# Substitutions in a minibinder against a Sphingomonas TLP18.3, Psb32 and MOLO-1 protein

The binder covers a largely helical surface, with an adjoining strand, on the TLP18.3, Psb32 and MOLO-1 founding protein of phosphatase from Sphingomonas. The sequence shown may be a single domain of that protein.

Target: MLLHGCAAAKVHSQAEVQPAPPVVVATRDVRPLPELTGRVVDNAHLLSAEAITALSQRLAVAEARTCHQLVVVTVPSLVGESIESLGLRLLNGWGIGRRFYDDGVLLLIAPNERRARIEVGFGLENSLTDAEAVMILHRDVIPRFRAGDWNGGIDAAVTSILREIS

Starting binder, 75 residues: PTMREVEGARAFVNKFSHNWALPKNEEEWRSSLAQFEAALAILQEYAEENKARGDKDVNLLIELAQEVIAELRAM

Backbone model:
Amino acid sequence: MLLHGCAAAKVHSQAEVQPAPPVVVATRDVRPLPELTGRVVDNAHLLSAEAITALSQRLAVAEARTCHQLVVVTVPSLVGESIESLGLRLLNGWGIGRRFYDDGVLLLIAPNERRARIEVGFGLENSLTDAEAVMILHRDVIPRFRAGDWNGGIDAAVTSILREIS
Amino acid sequence: PTMREVEGARAFVNKFSHNWALPKNEEEWRSSLAQFEAALAILQEYAEENKARGDKDVNLLIELAQEVIAELRAM
Repeated sequence: MLLHGCAAAKVHSQAEVQPAPPVVVATRDVRPLPELTGRVVDNAHLLSAEAITALSQRLAVAEARTCHQLVVVTVPSLVGESIESLGLRLLNGWGIGRRFYDDGVLLLIAPNERRARIEVGFGLENSLTDAEAVMILHRDVIPRFRAGDWNGGIDAAVTSILREIS
Repeated sequence: PTMREVEGARAFVNKFSHNWALPKNEEEWRSSLAQFEAALAILQEYAEENKARGDKDVNLLIELAQEVIAELRAM
């Protein structure tokens, strides 16, 4: 039994990430990241409080079993930033995953732009490839989101992601 | 196909297959369909030339492009 071999990872408070050295920001328009409040950050308000609680518990259990942290984030809009750029900034800036393992995964949803992305930490690139990630989005997420089923799409994506990284 | 063409096709299918926006008009629909068909042709040729290696990621992108094309044509 490996439950104890995977110490419960702390939910990272804001900015306990090991970032690259501070970048001299050339633009004043780089938007701050939303606050990391838990394993589910639903700033687009797609989920009920009950759904957030259930999903958060599911993600915590999965993290304890797999050692890999999966965070779900919704933002109402990308406000002109690419989803690829925001996804990478969140993964790194929030410090998702275990230090030195780069084994975090982020499911990012921007409903106003109708875009979703699974950002995969470098330590998991062979377990969940870019092609596999977009296929999960295409088959599990997009049809449900088109039908307005946010919780169903997110739950299906989480199931498929966890299957690939276990 | 050249490796530049293969990488372009992979990037296109990856980038444009993870959003659920529908084409807003016939011009967007026609452009999207043509680009997916072109990317599919490139990936299929590459996969056939490299059949013995069994590139799983390329095969997944082929499946994905085929599914998107079918969806566009059903509109």

All structures and outcomes described here come from computation, and no affinity has been measured.

The surface runs along target residues T129 to W150 and takes in the segment around R114 to A116. The binder meets it with helix 1, the following loop and helix 3. Residues cited with numbers up to 75 are the binder's, and all higher numbers are the target's. Each design is made from the best design so far and compared with it, and substitutions carry forward only where stated.

## Design 1: L22F

Binder loop residue L22, which grazes target R146, becomes phenylalanine. Predicted binding is essentially unchanged. The ring rests against R146, and binder S17 and H18 pick up contacts with H138 and I142, respectively, but these additions bring no evident benefit.

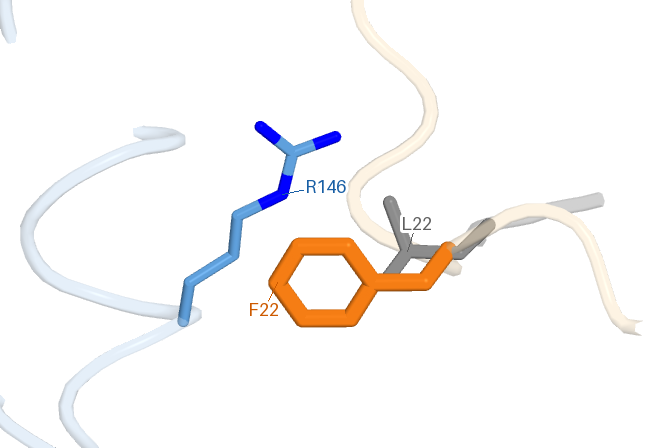
L22F beside target R146, with the old side chain in gray, the new one in orange and target residues in blue. Each close-up shows one of several predicted models, with close polar atoms joined by dashes; the text counts only contacts that most of the models share.

## Design 2: S17F, H18V and V68Q

Binder S17 lightly contacts target H138 and I142, and V68 just reaches H138. H18 hydrogen-bonds to the A116 backbone and lies against V134 and L137. With all three replaced, computed binding goes down. F17 settles on V134 and H138, while V18 keeps the backbone pairing with A116 but loses the other hydrogen bond and the contacts with V134 and L137. Those losses may matter, although the substitutions cannot be judged separately.

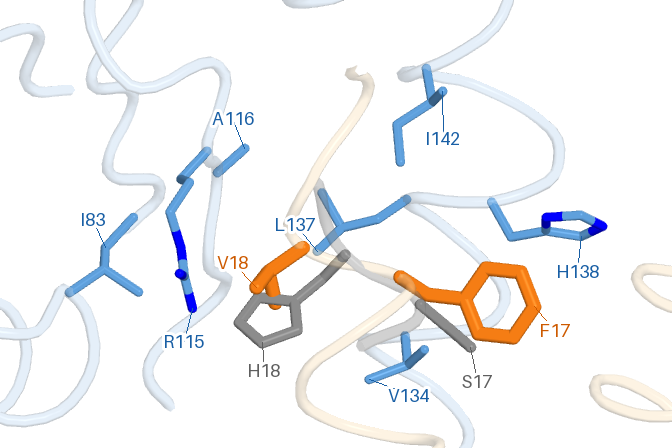
H18V and S17F with nearby target residues, including A116, V134, L137 and H138.

## Design 3: E71T

Threonine replaces E71 in binder helix 3, which forms a hydrogen bond with target H138 and a salt bridge with R146. The design is predicted to bind more weakly. T71 only skims R146, probably because it is too short to maintain these interactions and lacks the complementary charge.

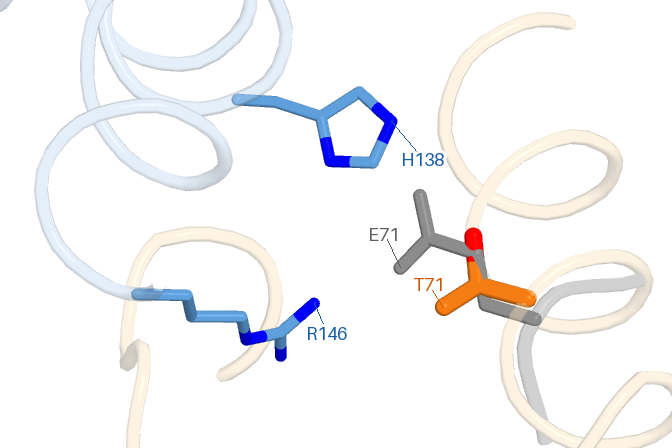
E71T with target H138 and R146.

## Design 4: K56N, L64T and V68A

Along binder helix 3, K56 pairs with target E132, L64 covers V134, M135 and H138, and V68 grazes H138. The triple substitution scores far below the best design so far. N56 loses the salt bridge, T64 retains only H138, and A68 remains marginal. Uncovering the nonpolar V134 and M135 plausibly adds to the cost of the lost charge pair.

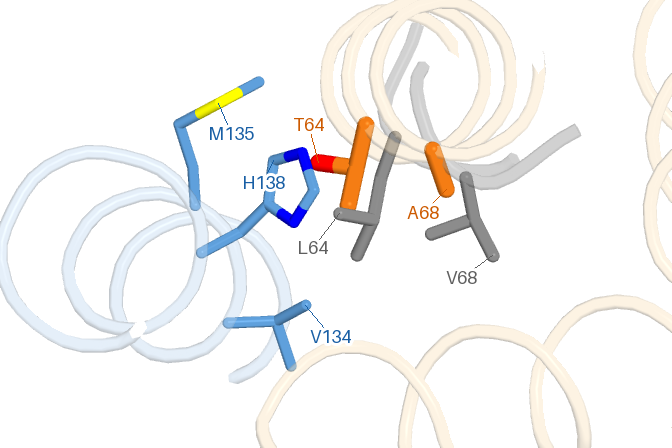
L64T and V68A with target V134, M135 and H138.

## Design 5: L60Y, E63A and E71D

Binder L60 sits against target A131 and E132, E63 forms a salt bridge with R139, and E71 engages H138 and R146. Predicted binding is greatly reduced when all three change. Y60 extends to M135, but A63 and D71 hardly reach the target. Losing the bridges to the arginines is a likely cause; aspartate keeps the charge but appears too short.

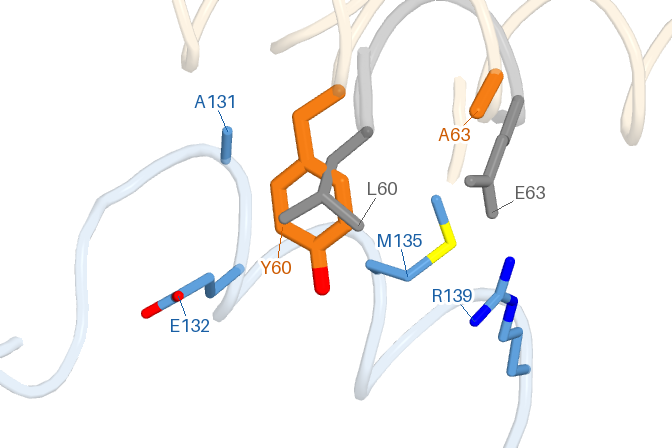
L60Y and E63A with target A131, E132, M135 and R139.

## Design 6: E67T

Binder E67 lies along target H138, hydrogen-bonds to it and pairs with R139. With threonine here, computed binding goes down. T67 keeps only a glancing contact with H138, suggesting that a short, branched side chain cannot span the gap between the helices.

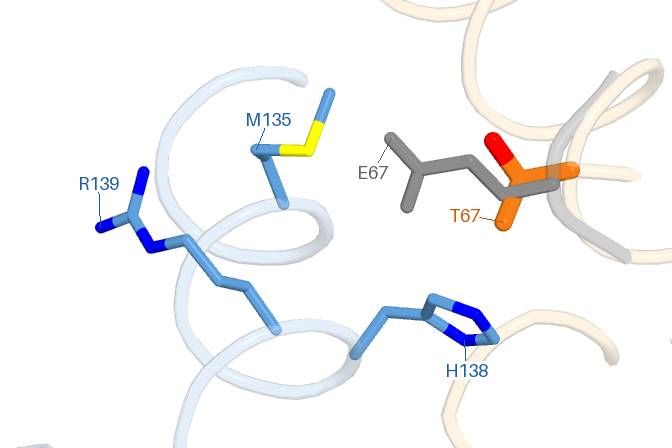
E67T with target M135, H138 and R139.

## Design 7: W20E

Glutamate replaces binder W20, which nestles among target P111, R114, R115, A116, I142, F145, R146 and W150 and makes backbone hydrogen bonds to R114 and R146. The design is predicted to bind far more weakly. E20 retains only the bond to R146, and its neighbor A21 loses contact with R114. A small, charged side chain is presumably a poor substitute for a broad ring in this largely nonpolar pocket.

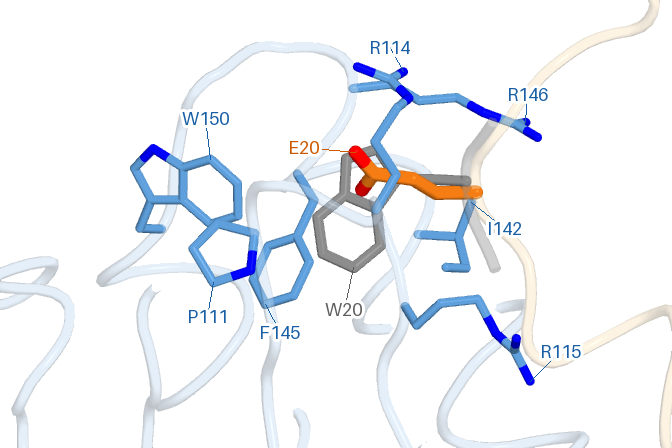
W20E among target residues including P111, R114, I142, F145, R146 and W150.

## Design 8: D57A, E63D and E67K

Binder D57 hydrogen-bonds to target T129 and touches A131, while E63 and E67 both pair with R139, and E67 also bonds to H138. Computed binding goes down sharply with these substitutions. The polar interactions disappear, leaving D63 against M135, K67 against H138 and A57 scarcely in contact. Lysine may also be repelled by R139, but each substitution's share is unresolved.

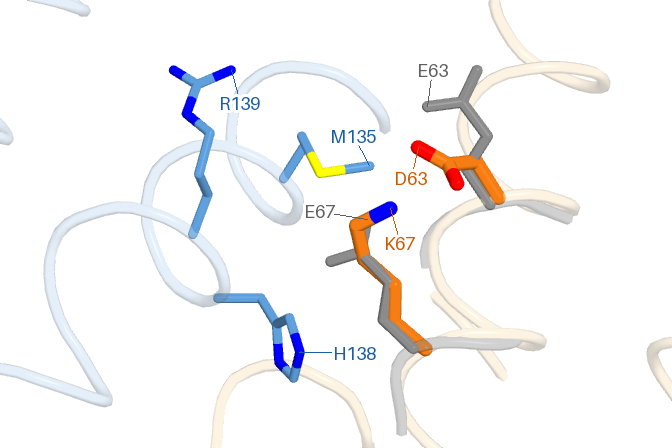
E67K and E63D with target M135, H138 and R139.

## Design 9: E7R, W29R and G54P

Binder E7 in helix 1, W29 in helix 2 and G54 in a loop have no persistent contact with the target. The design scores above the best design so far, and all three substitutions carry forward. The new residues also stay off the target, although L22 now rests on R146. That contact appears in lower-scoring designs too, so the contacts do not explain the gain.

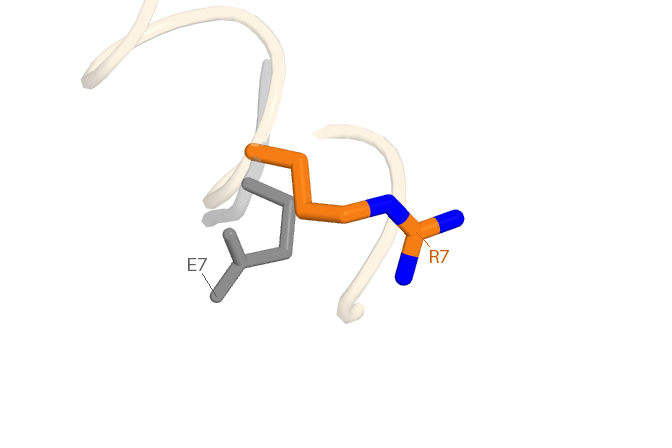
E7R, with no target residue close enough to be drawn.

## Design 10: N14V

Valine replaces N14 in binder helix 1, which touches target V134. Predicted binding is improved, and N14V is retained. V14 meets the same residue, while binder K15 gains a salt bridge with E84 and N19 a hydrogen bond to R115. A nonpolar side chain probably suits V134 better than an amide does, and the added polar contacts may help.

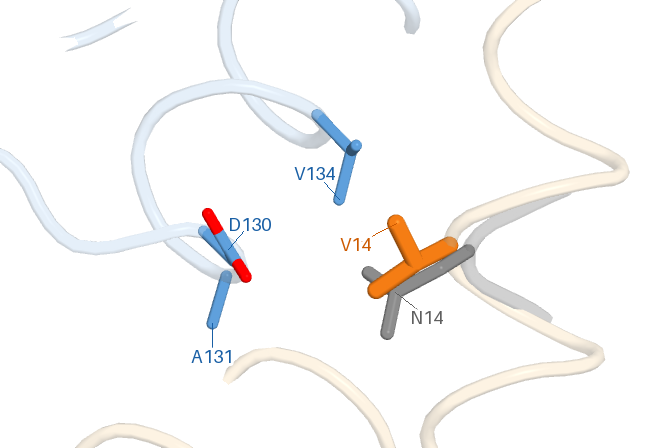
N14V with target D130, A131 and V134.

## Design 11: V14I

Binder V14, against target V134, is lengthened to isoleucine. The design scores about level with the best design so far, so valine stays. I14 still contacts only V134, and its extra carbon seems to find nothing further to cover.

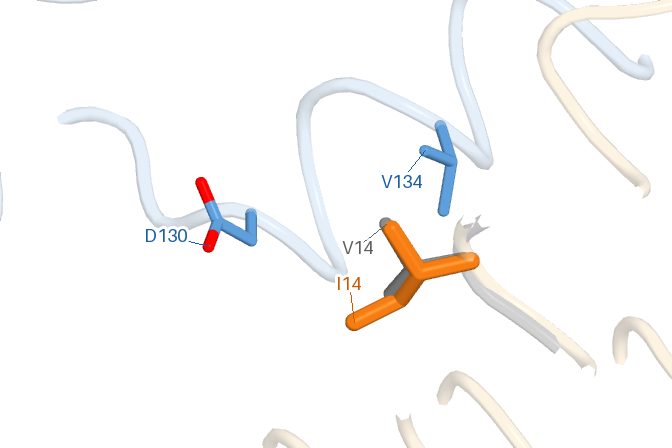
V14I with target D130 and V134.

## Design 12: L61I

Binder L61, which rests on target A131, becomes its isomer isoleucine. Predicted binding is reduced. I61 still touches A131, and binder E71 gains a hydrogen bond to H138, so the contacts offer no explanation. Branching next to the backbone may fit less well in this helix.

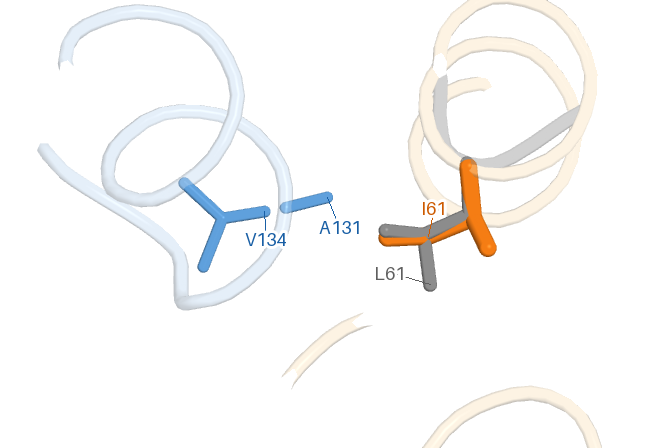
L61I with target A131 and V134.

## Design 13: W20Q, L64H and E67N

Binder W20 fills the target pocket, L64 covers V134, M135 and H138, and E67 engages H138 and R139. Replacing them gives a design predicted to bind much more weakly. Q20 keeps its backbone hydrogen bonds but loses much of the pocket, including P111 and W150. H64 keeps leucine's partners, whereas N67 only brushes H138. The losses at 20 and 67 resemble those of the earlier single substitutions and probably both contribute.

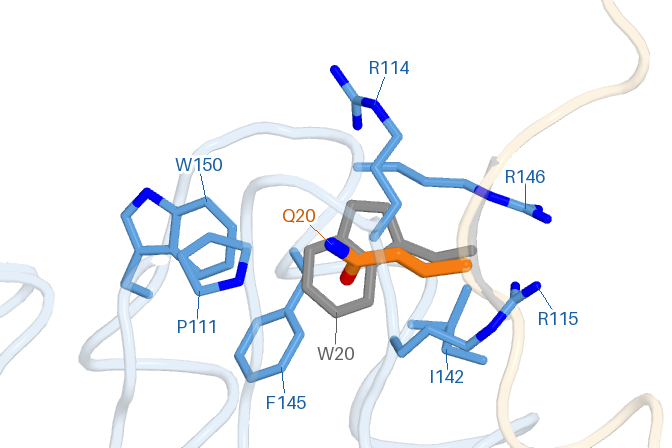
W20Q among target residues including P111, R114, I142, F145 and W150.

## Design 14: L64Y

Tyrosine replaces binder L64 over target V134, M135 and H138. Computed binding goes up, and L64Y carries forward. Y64 has the same partners, and binder L61 now also reaches V134. The broader aromatic side chain may cover this patch more completely.

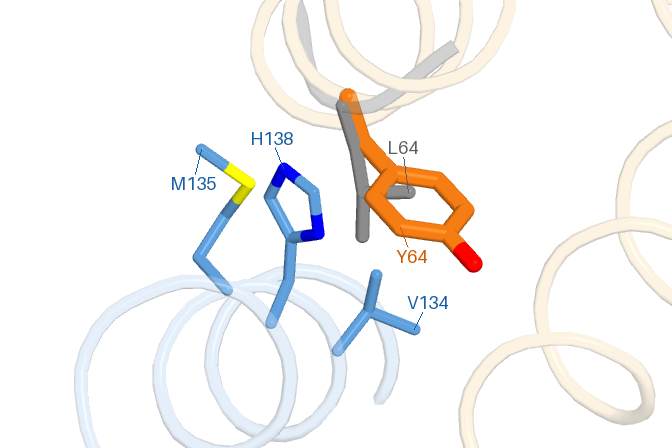
L64Y with target V134, M135 and H138.

## Design 15: E67M

Binder E67, bonded to target H138 and paired with R139, becomes methionine. Predicted binding is about the same, and glutamate stays. M67 gives up those polar interactions but lies against M135 and H138, while binder E71 gains a hydrogen bond to H138. Set beside E67T, this suggests that reach matters here and that nonpolar contact can stand in for charge.

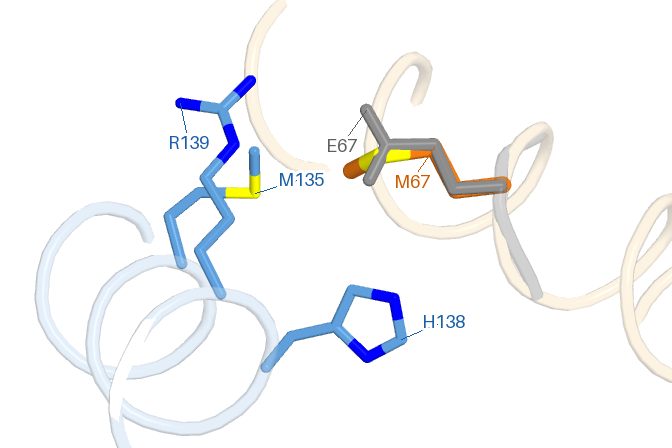
E67M with target M135, H138 and R139.

## Design 16: F16E, H18L and L40A

Binder F16 and L40 make no lasting target contact. In the best design so far, H18 lies against target I83, E84 and R117, hydrogen-bonds to E84 and R117, and pairs with the A116 backbone. Computed binding holds roughly steady, and the substitutions are not kept. L18 preserves the backbone pairing and touches E84, A116 and R117, so histidine's side-chain hydrogen bonds appear dispensable in this combination.

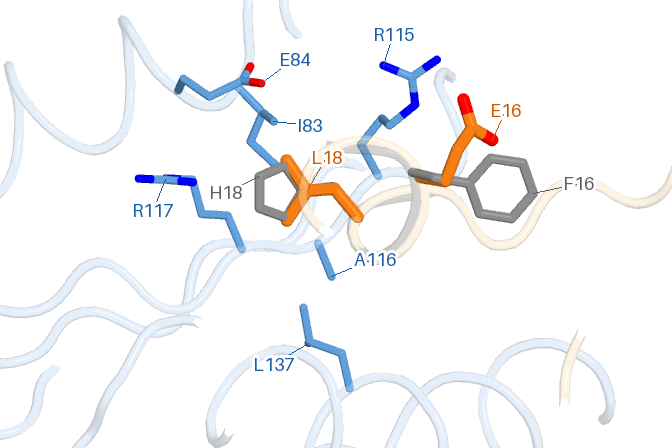
H18L and F16E with target residues including I83, E84, A116 and R117.

## Design 17: K15H, S17I and W20Y

Binder K15 pairs with target E84, S17 touches V134, and W20 occupies the pocket. This design scores far below the best design so far. H15 loses the salt bridge, while I17 spreads onto L137, H138 and I142. Y20 keeps the backbone hydrogen bonds but no longer reaches I109 or P111. Incomplete filling of the pocket and the lost charge pair are plausible causes, though neither is isolated.

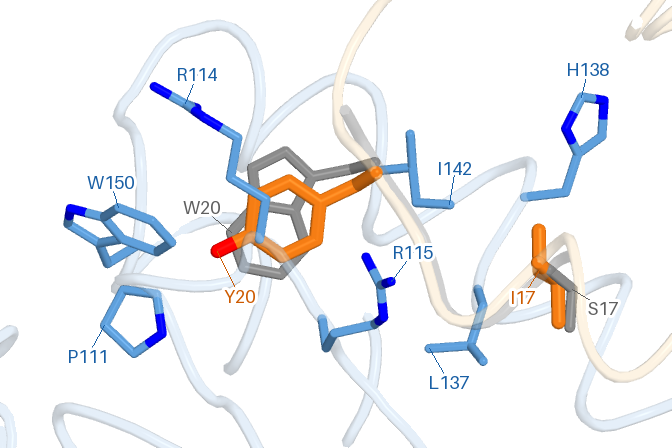
W20Y and S17I with target residues including P111, L137, H138, I142 and W150.

## The final design

Design 14 is the best overall. It carries E7R, N14V, W29R, G54P and L64Y, has a confidently modelled interface, and is predicted to bind far more tightly than the starting binder.

Final binder: PTMREVRGARAFVVKFSHNWALPKNEEERRSSLAQFEAALAILQEYAEENKARPDKDVNLLIEYAQEVIAELRAM

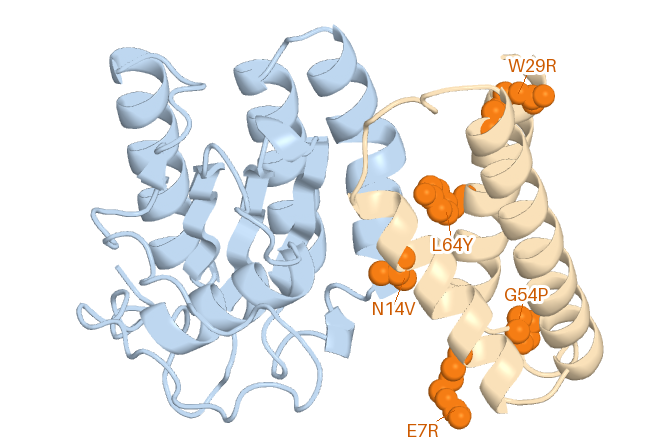
The final complex, with the target in pale blue, the binder in pale orange and side chains that differ from the start as orange spheres.

## What this target wants from a binder

The predictions favor tryptophan at binder position 20, filling the pocket lined by target I109, P111, I142, F145 and W150, with backbone hydrogen bonds from positions 18 and 20 to A116 and R114. Over target A131, V134, M135 and H138, they favor nonpolar or aromatic cover: valine or isoleucine at 14, leucine over isoleucine at 61, and tyrosine over leucine at 64.

Around this core, the favored design pairs binder K15 and K56 with target E84 and E132, D57 with T129, and E63 with R139, although these binder positions change only alongside others. Position 67 does best with a long side chain, either glutamate or methionine. Glutamate scores above threonine at 71, even though it is not among the final design's steady contacts. R7, R29 and P54 help as a group, away from the interface.

The changes to avoid, on these predictions, are a smaller polar residue in the tryptophan pocket, short side chains facing H138, R139 and R146, and combinations that strip salt bridges from helix 3.